Biochemist: Which surface does this antibody Fv cover on its target, a PqqD family protein from Polycladospora coralii?

The target sequence: MNYMIFSYVKTHEVENGLFIYNEENGTCYGIEGIGGVIWKGIINENSLQVIIGNIRQGYHPGITLEQDVKEFIDQLLLNSLIKLR

The starting Fv: VH: DVQLQESGPSLVKPSQTLSLTCSVTGDSLFDIPVSWIRKFPGNRLEYMGFVYSDGDAYYNPSLKSRISITRDTSKNQYYLDLNSVTTEDTATYYCANLVLTYWGQGTLVTVSA VL: DIVLTQSPATLSVTPGNSVSLSCRASQSIDSDLHWYQQKSHESPRLLIKYASSRMSGIPSRFSGSGSGTDFTLSINSVETEDFGMYFCQQSYSTPYTFGGGTKLEIK

Predicted structure:
């Protein structure tokens, strides 16, 4: 599955990660570590499978990586930050 | 937490349009993606479609010619319209968030002459 | 459309015994399979997401397993509050679909 960022969502790089701002409702989010990799993967139009593969190469994650990524994606969807492309 | 509640008529005549409203409330209430699901007599569940916060909607192809899912951002309300109903559309209708973790209580709609 | 086939349709069990409910997909859906409980006159309640991730507040006697096409919901030491309908649902591709359900009833 591929996702896209809503046009009203702005991304700012900060020293320790990303700052995400929803211009429609004023909510703000801080994203660090693996969450930042996921977000940047979405911005770069990478598929979920590519995003997971890139995390495996760079971070040596535990056995629940796919679940953790999918659950993080669900939170982005629920907070109206992303949608299916 | 988010709370959802369905409202609308309990009886609709064949060939008419079934129109339902989902009202969304909660402490961290922002425009959320909302899904519509129905449960037929005999316990069969059907995912009808959903709408994103920007108004983009996705419909089950089995319903695409008859269904419309819309929203009013100023009221935190989401709408289901199902055109040209038949008795086969008799079901309990639910609204839920996109990933189906919060559900409304459901409303039974009977389609009968 | 992806068809989910649940078996058995009805499962009769004495409280205290353990059971397993089956959900089979018509094609691989990876781990994008979710389990719901619905008791009489209630809305569905999400128990397990992504095949094996138990939702907060769900008793540890519920567990899920499987990937690809074959999935199982296990209930260890069934309690009287567990009786009702159980549905699986896939989110792998649209339209999302539900299984036909398994009724868990007292023996």
């Amino acid at each position: 599955m591929n996702y896209m960022i809503f046009s009203y969502v702005k991304t700012h790089e900060v020293e320790n990660g990303l700052f995400i701002y929803n211009e429609e409702n004023g909510t703000c989010y801080g994203i660090e570590g693996i969450g930042g990799v996921i977000w940047k993967g979405i911005i770069n139009e990478n598929s979920l499978q590519v995003i997971i593969g890139n995390i495996r190469q760079g971070y040596h994650p535990g056995i629940t990586l796919e679940q953790d990524v999918k659950e993080f994606i669900d939170q982005l969807l629920l907070n109206s930050l992303i949608k299916l492309r | 937490d988010v709370q959802l509640q369905e409202s609308g008529p309990s009886l609709v005549k064949p060939s008419q349009t079934l129109s339902l409203t989902c009202s969304v409330t909660g402490d961290s209430l922002f425009d959320i993606p909302v899904s519509w699901i129905r449960k037929f007599p005999g316990n069969r569940l059907e995912y009808m479609g959903f709408v994103y916060s920007d108004g983009d909607a996705y419909y089950n192809p089995s319903l695409k010619s008859r269904i419309s899912i819309t929203r009013d951002t100023s009221k935190n309300q989401y709408y289901l319209d199902l055109n040209s109903v038949t008795t086969e559309d008799t079901a309990t209708y639910y609204c839920a968030n996109l990933v189906l973790t919060y559900w409304g209580q459901g409303t039974l709609v009977t389609v009968s002459a | 459309d992806i068809v989910l086939t649940q078996s058995p349709a009805t499962l009769s069990v004495t409280p205290g015994n353990s059971v397993s409910l089956s959900c089979r997909a018509s094609q691989s859906i990876d781990s994008d399979l979710h389990w719901y409980q619905q008791k009489s006159h209630e809305s569905p309640r999400l128990l397990i997401k992504y095949a094996s991730s138990r939702m907060s507040g769900i008793p540890s006697r519920f567990s899920g397993s499987g990937s690809g096409t074959d999935f199982t919901l296990s209930i260890n030491s069934v309690e009287t509050e567990d009786f009702g309908m159980y549905f699986c649902q896939q989110s792998y591709s649209t339209p999302y679909t539900f299984g036909g359900g398994t009724k868990l009833e007292i023996k």

Structural biologist: It covers a helical stretch, charged around Lys70 and Glu71 and hydrophobic at Leu77 and Leu78, and a patch formed by Phe6, Lys83 and Leu84. All structures and binding effects here are predictions, not experimental findings. Antibody residues carry HC or LC for heavy or light chain, and unprefixed residues are the target's. Numbering runs sequentially along each chain. Each round is compared with the parent, the best design so far.

Biochemist: Characterise the outcome of alanine in place of HC Val99 and glutamate in place of LC Asp32.

Structural biologist: Greatly impaired binding is predicted. In the parent, HC Val99 rests against Asp74 and Leu78, and LC Asp32 forms a salt bridge with Lys70. Shortening one and lengthening the other may spoil that fit, but the variant cannot be placed reliably.

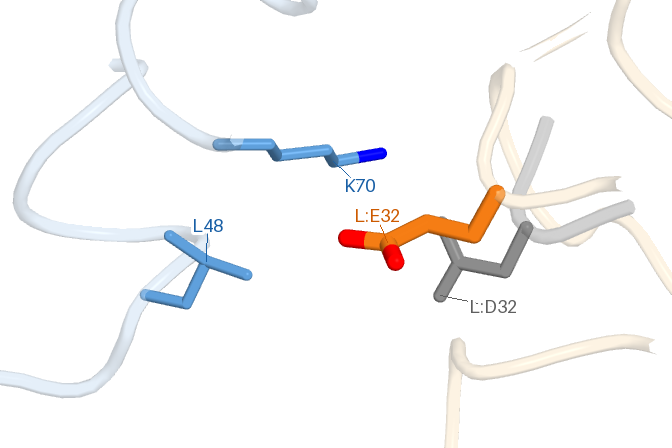
Glutamate in place of LC Asp32, with the old side chain gray, the new one orange, and target Leu48 and Lys70 blue. Dashes in these pictures mark polar contacts in a single prediction; the text follows the consensus of the predictions, so the two can differ.

Biochemist: Could glycine in place of LC Asp32 and serine in place of LC Tyr96 cost some grip?

Structural biologist: Yes, the modelled grip loosens. The Lys70 salt bridge disappears, as does LC Tyr96's faint contact with Met1 and Leu84. Losing the charge pair is a plausible cause, though neither substitution is tested alone.

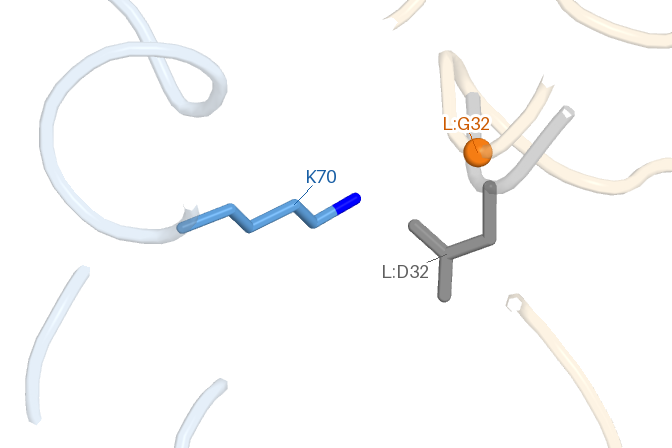
Glycine in place of LC Asp32, with target Lys70.

Biochemist: How do proline in place of HC Tyr52, glutamate in place of HC Ser53 and leucine in place of LC Tyr92 look?

Structural biologist: Very poor; predicted binding deteriorates sharply. HC Tyr52 normally lies against Phe6 and Lys83 and hydrogen-bonds to the Leu84 backbone, which proline's side chain cannot do. HC Ser53 bonds to Tyr8, while LC Tyr92 only grazes Met1. With no dependable pose for the variant, the cause is uncertain.

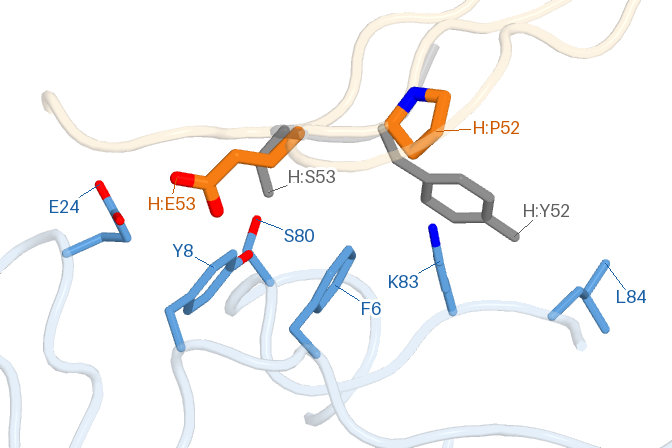
Glutamate in place of HC Ser53 and proline in place of HC Tyr52, overlaid on the parent's pose, with target Phe6, Tyr8 and Lys83.

Biochemist: Do isoleucine in place of HC Val99, leucine in place of LC Asp30 and aspartate in place of LC Ser91 weaken or strengthen the grip?

Structural biologist: They weaken it, in the prediction. HC Ile99 keeps valine's partners and LC Asp91 still skims Met1. LC Leu30 trades a marginal Lys70 contact for Gln49 and Glu66, and HC Pro33 loses Leu78. Removing an acid near lysine may contribute.

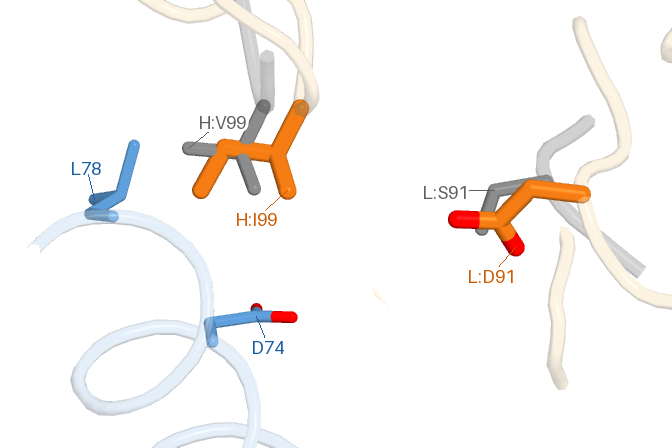
Isoleucine in place of HC Val99 and aspartate in place of LC Ser91, with target Asp74 and Leu78.

Biochemist: Characterise glycine in place of HC Pro33 with arginine in place of HC Ser53.

Structural biologist: Predicted binding is impaired. The arginine lies along Tyr8 and Ser80 and pairs with Glu24, but glycine gives up proline's contact with Leu78. HC Asn97 and HC Leu98 also leave the target's leucine pair, so lost hydrophobic contact may outweigh the new salt bridge.

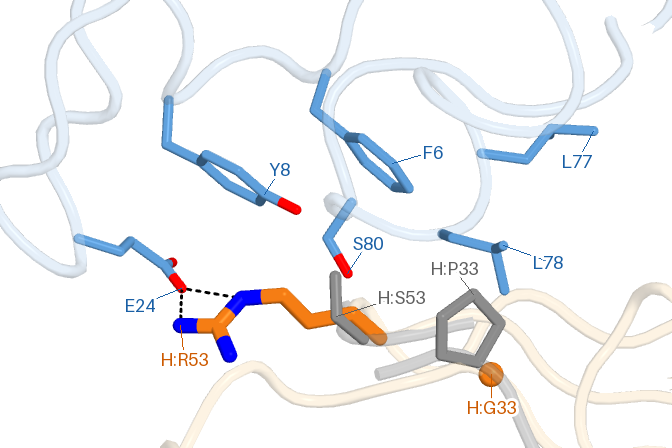
Arginine in place of HC Ser53 and glycine in place of HC Pro33, with target Tyr8, Glu24 and Leu78.

Biochemist: Could proline in place of HC Phe30, methionine in place of HC Tyr52 and tryptophan in place of LC Tyr50 cost some grip?

Structural biologist: Yes, the computed grip loosens. The pose changes, taking HC Met52 to His12 and Phe19. HC Pro30 loses Asn25 and Thr27, and LC Trp50 keeps none of tyrosine's contacts with Gln67, Lys70, Glu71 and Asp74. The tyrosines' hydrogen bonds may help set the original orientation.

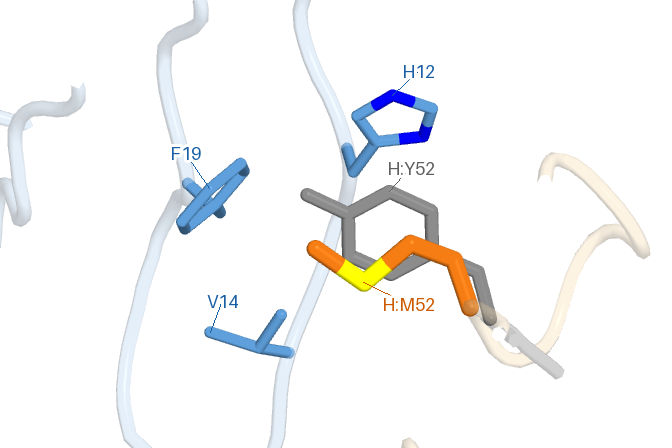
Methionine in place of HC Tyr52, with the parent overlaid on the variant's pose beside target His12, Val14 and Phe19.

Biochemist: How do lysine in place of LC Ser91 and arginine in place of LC Tyr92 look?

Structural biologist: Poor; modelled binding deteriorates. Both positions merely brush Met1 before and after, so the contacts do not explain it.

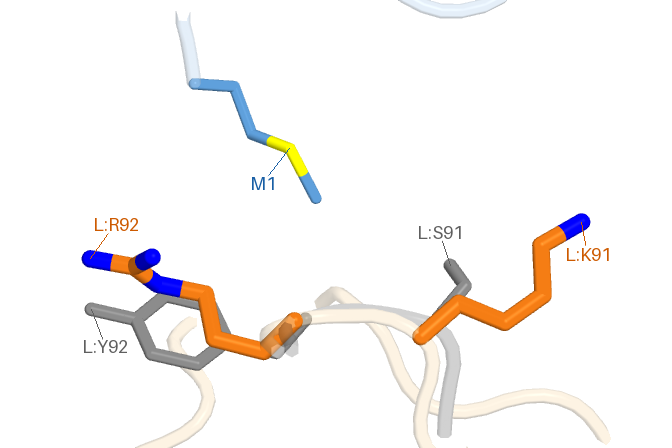
Arginine in place of LC Tyr92 and lysine in place of LC Ser91, with target Met1.

Biochemist: Do serine in place of HC Asp54 and proline in place of LC Ser91 weaken or strengthen the grip?

Structural biologist: They are predicted to weaken it greatly. HC Asp54 sits against Phe6 and pairs with Lys83, using a charge serine lacks. Proline might also distort the LC loop near Met1, but there is no trustworthy pose to check.

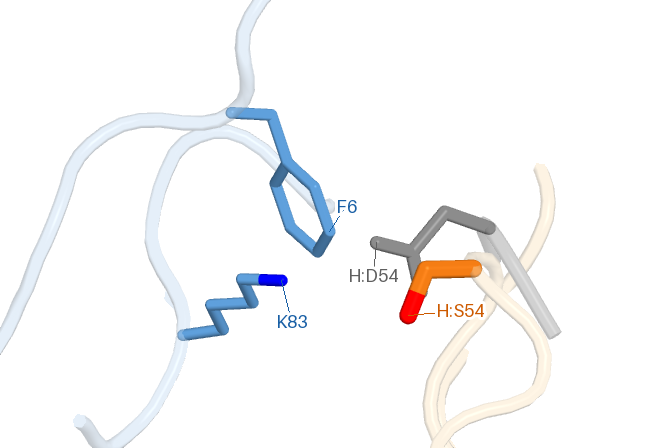
Serine in place of HC Asp54, with target Phe6 and Lys83.

Biochemist: Characterise threonine in place of HC Phe30 with lysine in place of HC Tyr52.

Structural biologist: Computed binding is severely impaired, and the pose is unresolved. The rings that meet Asn25, Thr27, Phe6 and Lys83 are gone, and the new lysine may repel Lys83. The starting design remains the parent.

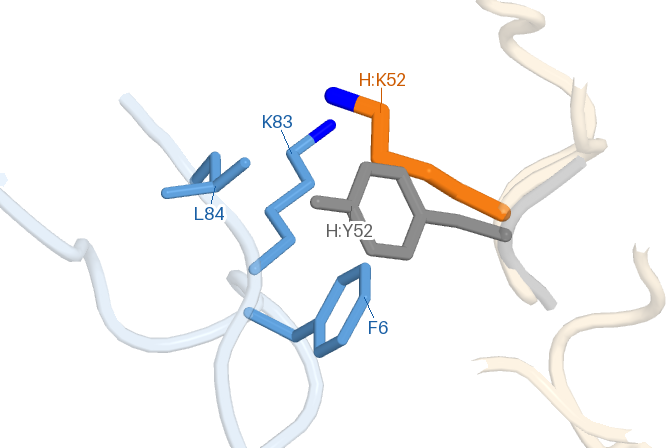
Lysine in place of HC Tyr52, overlaid on the parent's pose, with target Phe6, Lys83 and Leu84.

Biochemist: Could arginine in place of LC Ser53 and leucine in place of LC Thr94 cost some grip?

Structural biologist: No, the predicted grip tightens, and this becomes the parent. Where serine offers a hydrogen bond to Glu71, the long, positive arginine lies along Gln67 and forms salt bridges with Asp68 and Glu71. LC Leu94 just reaches Leu84. Matching the acidic patch looks the likelier cause, though the substitutions arrive together.

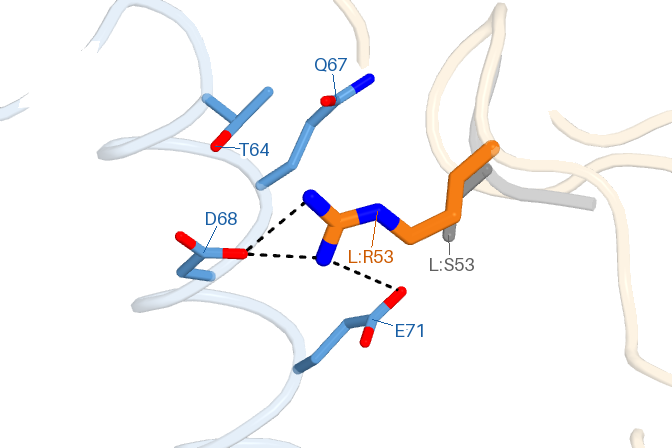
Arginine in place of LC Ser53, with target Gln67, Asp68 and Glu71.

Biochemist: How do methionine in place of HC Ile32 and alanine in place of HC Ser53 look?

Structural biologist: Promising: modelled binding improves, and both carry forward. HC Met32 grazes Leu78 and Ser80 as isoleucine does. Alanine gives up hydrogen bonds to Tyr8 and Ser80, while HC Pro33 gains Leu77. Those bonds seem dispensable, but the contacts do not clearly explain the gain.

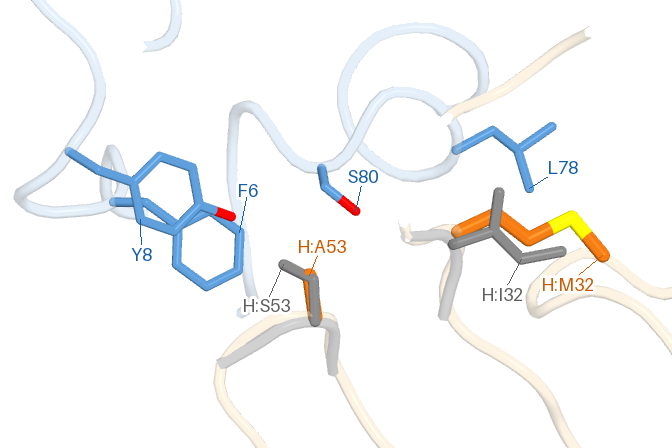
Alanine in place of HC Ser53 and methionine in place of HC Ile32, with target Tyr8, Leu78 and Ser80.

Biochemist: Do aspartate in place of HC Tyr52 and isoleucine in place of LC Ser31 weaken or strengthen the grip?

Structural biologist: Neither; the expected grip is essentially unchanged, and the parent stays. Aspartate keeps Phe6 and exchanges the Leu84 backbone bond for a Lys83 salt bridge. Isoleucine covers Glu66, Gln67 and Lys70, where serine hardly reaches Lys70. HC Pro33 loses Leu77, and gains and losses may cancel.

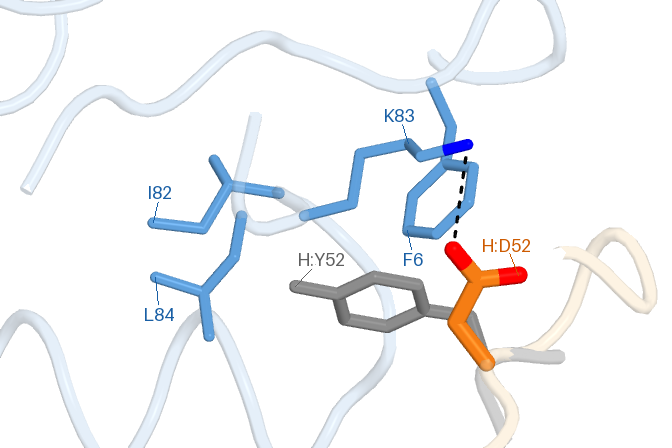
Aspartate in place of HC Tyr52, with target Phe6, Lys83 and Leu84.

Biochemist: Characterise leucine in place of HC Phe30 with tryptophan in place of HC Ala53.

Structural biologist: Predicted binding is about the same, so neither is kept. Leucine lets go of Asn25, which gains a hydrogen bond from HC Asp31. Tryptophan reaches Glu24, suggesting room for bulk without evident reward.

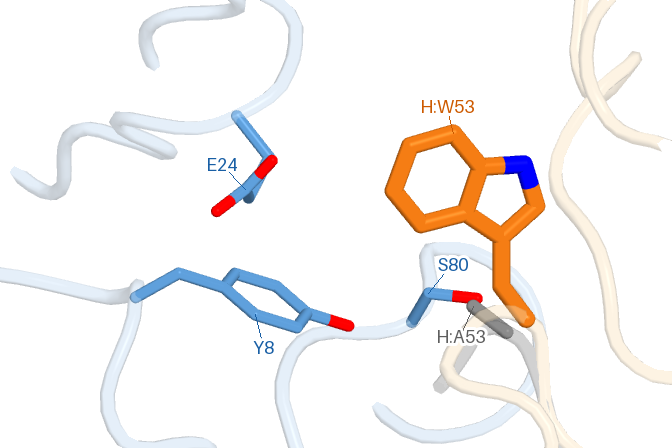
Tryptophan in place of HC Ala53, with target Tyr8, Glu24 and Ser80.

Biochemist: Could methionine in place of HC Pro33 and threonine in place of LC Ser31 cost some grip?

Structural biologist: Yes, the modelled grip loosens greatly. Methionine retains Leu77 but loses Leu78, while threonine only skims Gln67 and Lys70. Together with the earlier glycine variant, this suggests that proline's compact, rigid ring suits the leucine patch.

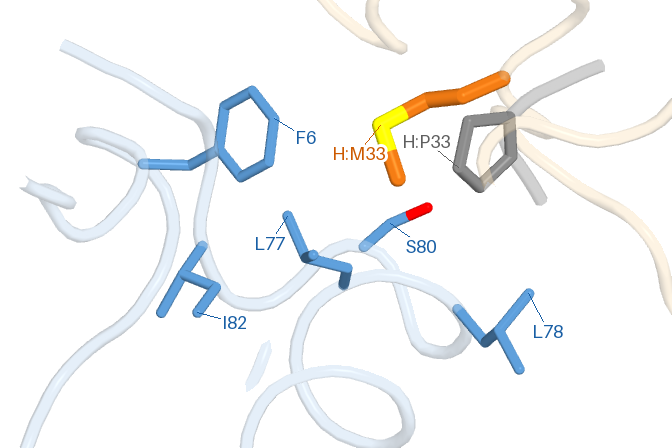
Methionine in place of HC Pro33, with target Leu77 and Leu78.

Biochemist: How do glutamate in place of HC Asp31 and alanine in place of HC Leu98 look?

Structural biologist: Poor; computed binding deteriorates. Glutamate preserves the backbone hydrogen bond to Ser80, but alanine loses Leu77 and scarcely reaches Leu78. Reduced hydrophobic cover is the likelier explanation.

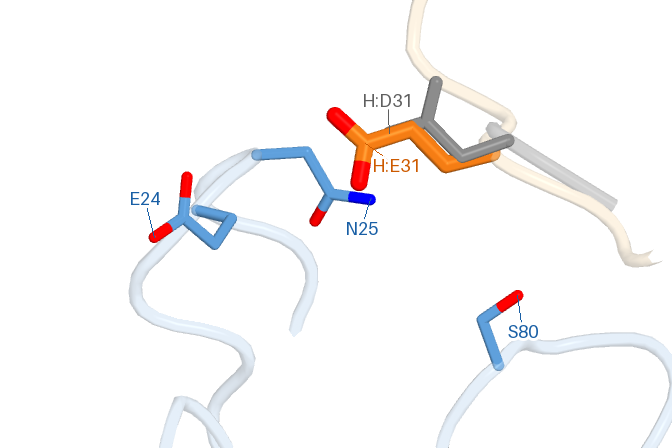
Glutamate in place of HC Asp31, with target Glu24, Asn25 and Ser80.

Biochemist: Do glycine in place of HC Phe30, isoleucine in place of LC Ser31 and aspartate in place of LC Tyr92 weaken or strengthen the grip?

Structural biologist: They strengthen it, by prediction, giving a new parent. With the phenyl ring gone, HC Leu29 settles against Asn25 and Thr27, and HC Asp31 hydrogen-bonds to Asn25. LC Ile31 again covers Glu66, Gln67 and Lys70, while LC Asp92 stays marginal at Met1. Glycine may let its loop adjust, but no substitution can take sole credit.

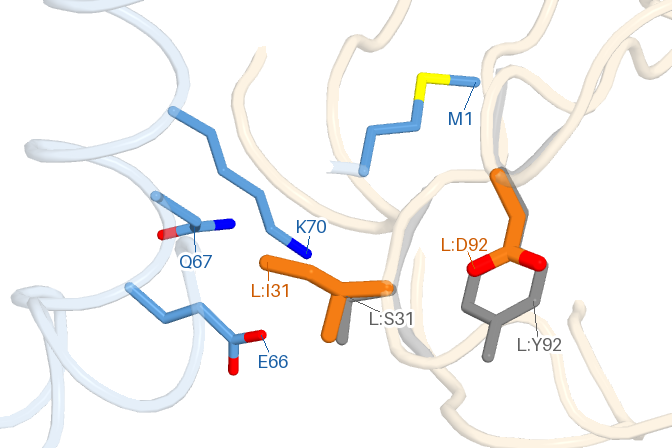
Isoleucine in place of LC Ser31 and aspartate in place of LC Tyr92, with target Met1, Glu66, Gln67 and Lys70.

Biochemist: Characterise aspartate in place of HC Tyr52, serine in place of HC Thr101 and phenylalanine in place of LC Tyr96.

Structural biologist: Modelled binding is essentially unchanged, and the parent stays. Aspartate again swaps the Leu84 bond for a Lys83 salt bridge, perhaps an even trade. Phenylalanine meets Met1 more fully, and HC position 101 remains off the interface.

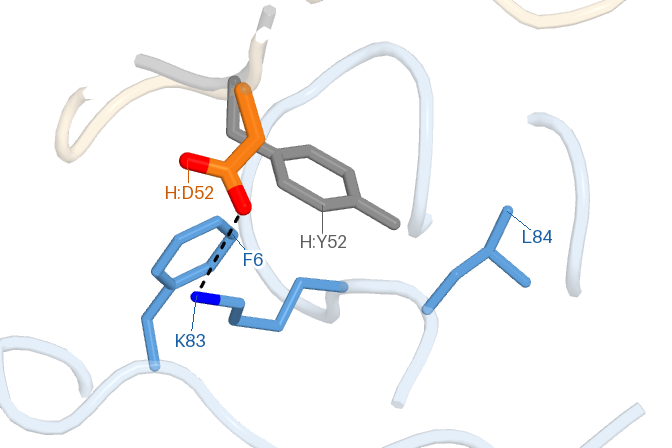
Aspartate in place of HC Tyr52, beside target Phe6, Lys83 and Leu84.

Biochemist: Could aspartate in place of HC Tyr52 and proline in place of LC Leu94 cost some grip?

Structural biologist: Yes, the predicted grip loosens, so neither is kept. Aspartate makes the same trade. LC Leu94 rests against Leu84 in this parent, whereas proline meets Met1 instead. Since the aspartate also appears in two neutral rounds, suspicion falls on the proline.

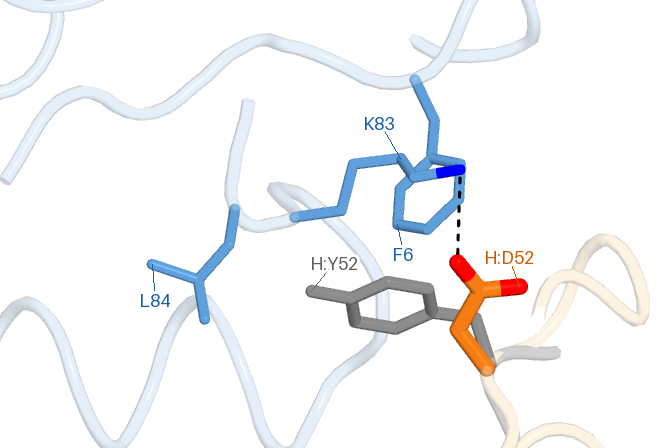
Aspartate in place of HC Tyr52, shown with target Phe6, Lys83 and Leu84.

Biochemist: Which design is best overall?

Structural biologist: The one from round sixteen, predicted to bind far better than the start. It carries HC Gly30, HC Met32, HC Ala53, LC Ile31, LC Arg53, LC Asp92 and LC Leu94.

Its sequence: VH: DVQLQESGPSLVKPSQTLSLTCSVTGDSLGDMPVSWIRKFPGNRLEYMGFVYADGDAYYNPSLKSRISITRDTSKNQYYLDLNSVTTEDTATYYCANLVLTYWGQGTLVTVSA VL: DIVLTQSPATLSVTPGNSVSLSCRASQSIDIDLHWYQQKSHESPRLLIKYASRRMSGIPSRFSGSGSGTDFTLSINSVETEDFGMYFCQQSDSLPYTFGGGTKLEIK

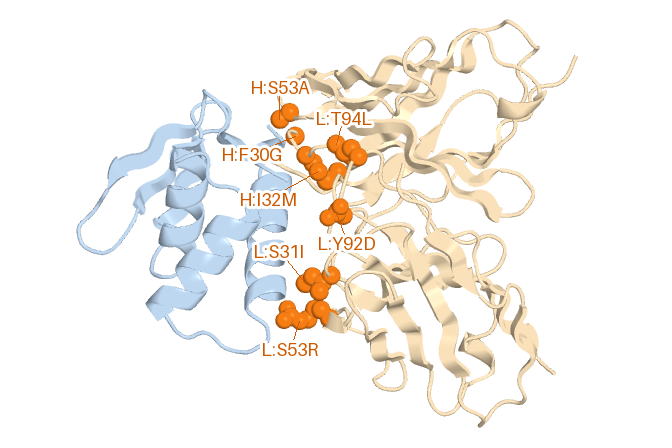
The whole final complex, with the target pale blue, the binder pale orange, and side chains that differ from the start as orange spheres.

Biochemist: What does this target want from a binder?

Structural biologist: The predictions favor matched charges around a well-covered leucine pair, though each preference is inferred from grouped substitutions. Along the helix, that means LC Arg53 facing Asp68 and Glu71, acids at LC positions 30 and 32 facing Lys70, LC Ile31 adding nonpolar cover, and LC Tyr50 bonding to Asp74. Leu77 and Leu78 suit the hydrophobic HC Pro33, HC Leu98 and HC Val99.

On the other patch, they favor HC Asp54 and HC Asp56 around Lys83, tyrosine or possibly aspartate at HC position 52, and LC Leu94 against Leu84. HC position 30 needs no ring, and HC position 53 no hydroxyl. They disfavor designs that shrink the side chains over the leucine pair, replace HC Pro33, remove acids facing the target's lysines, or put positive charge at HC position 52 or LC positions 91 and 92.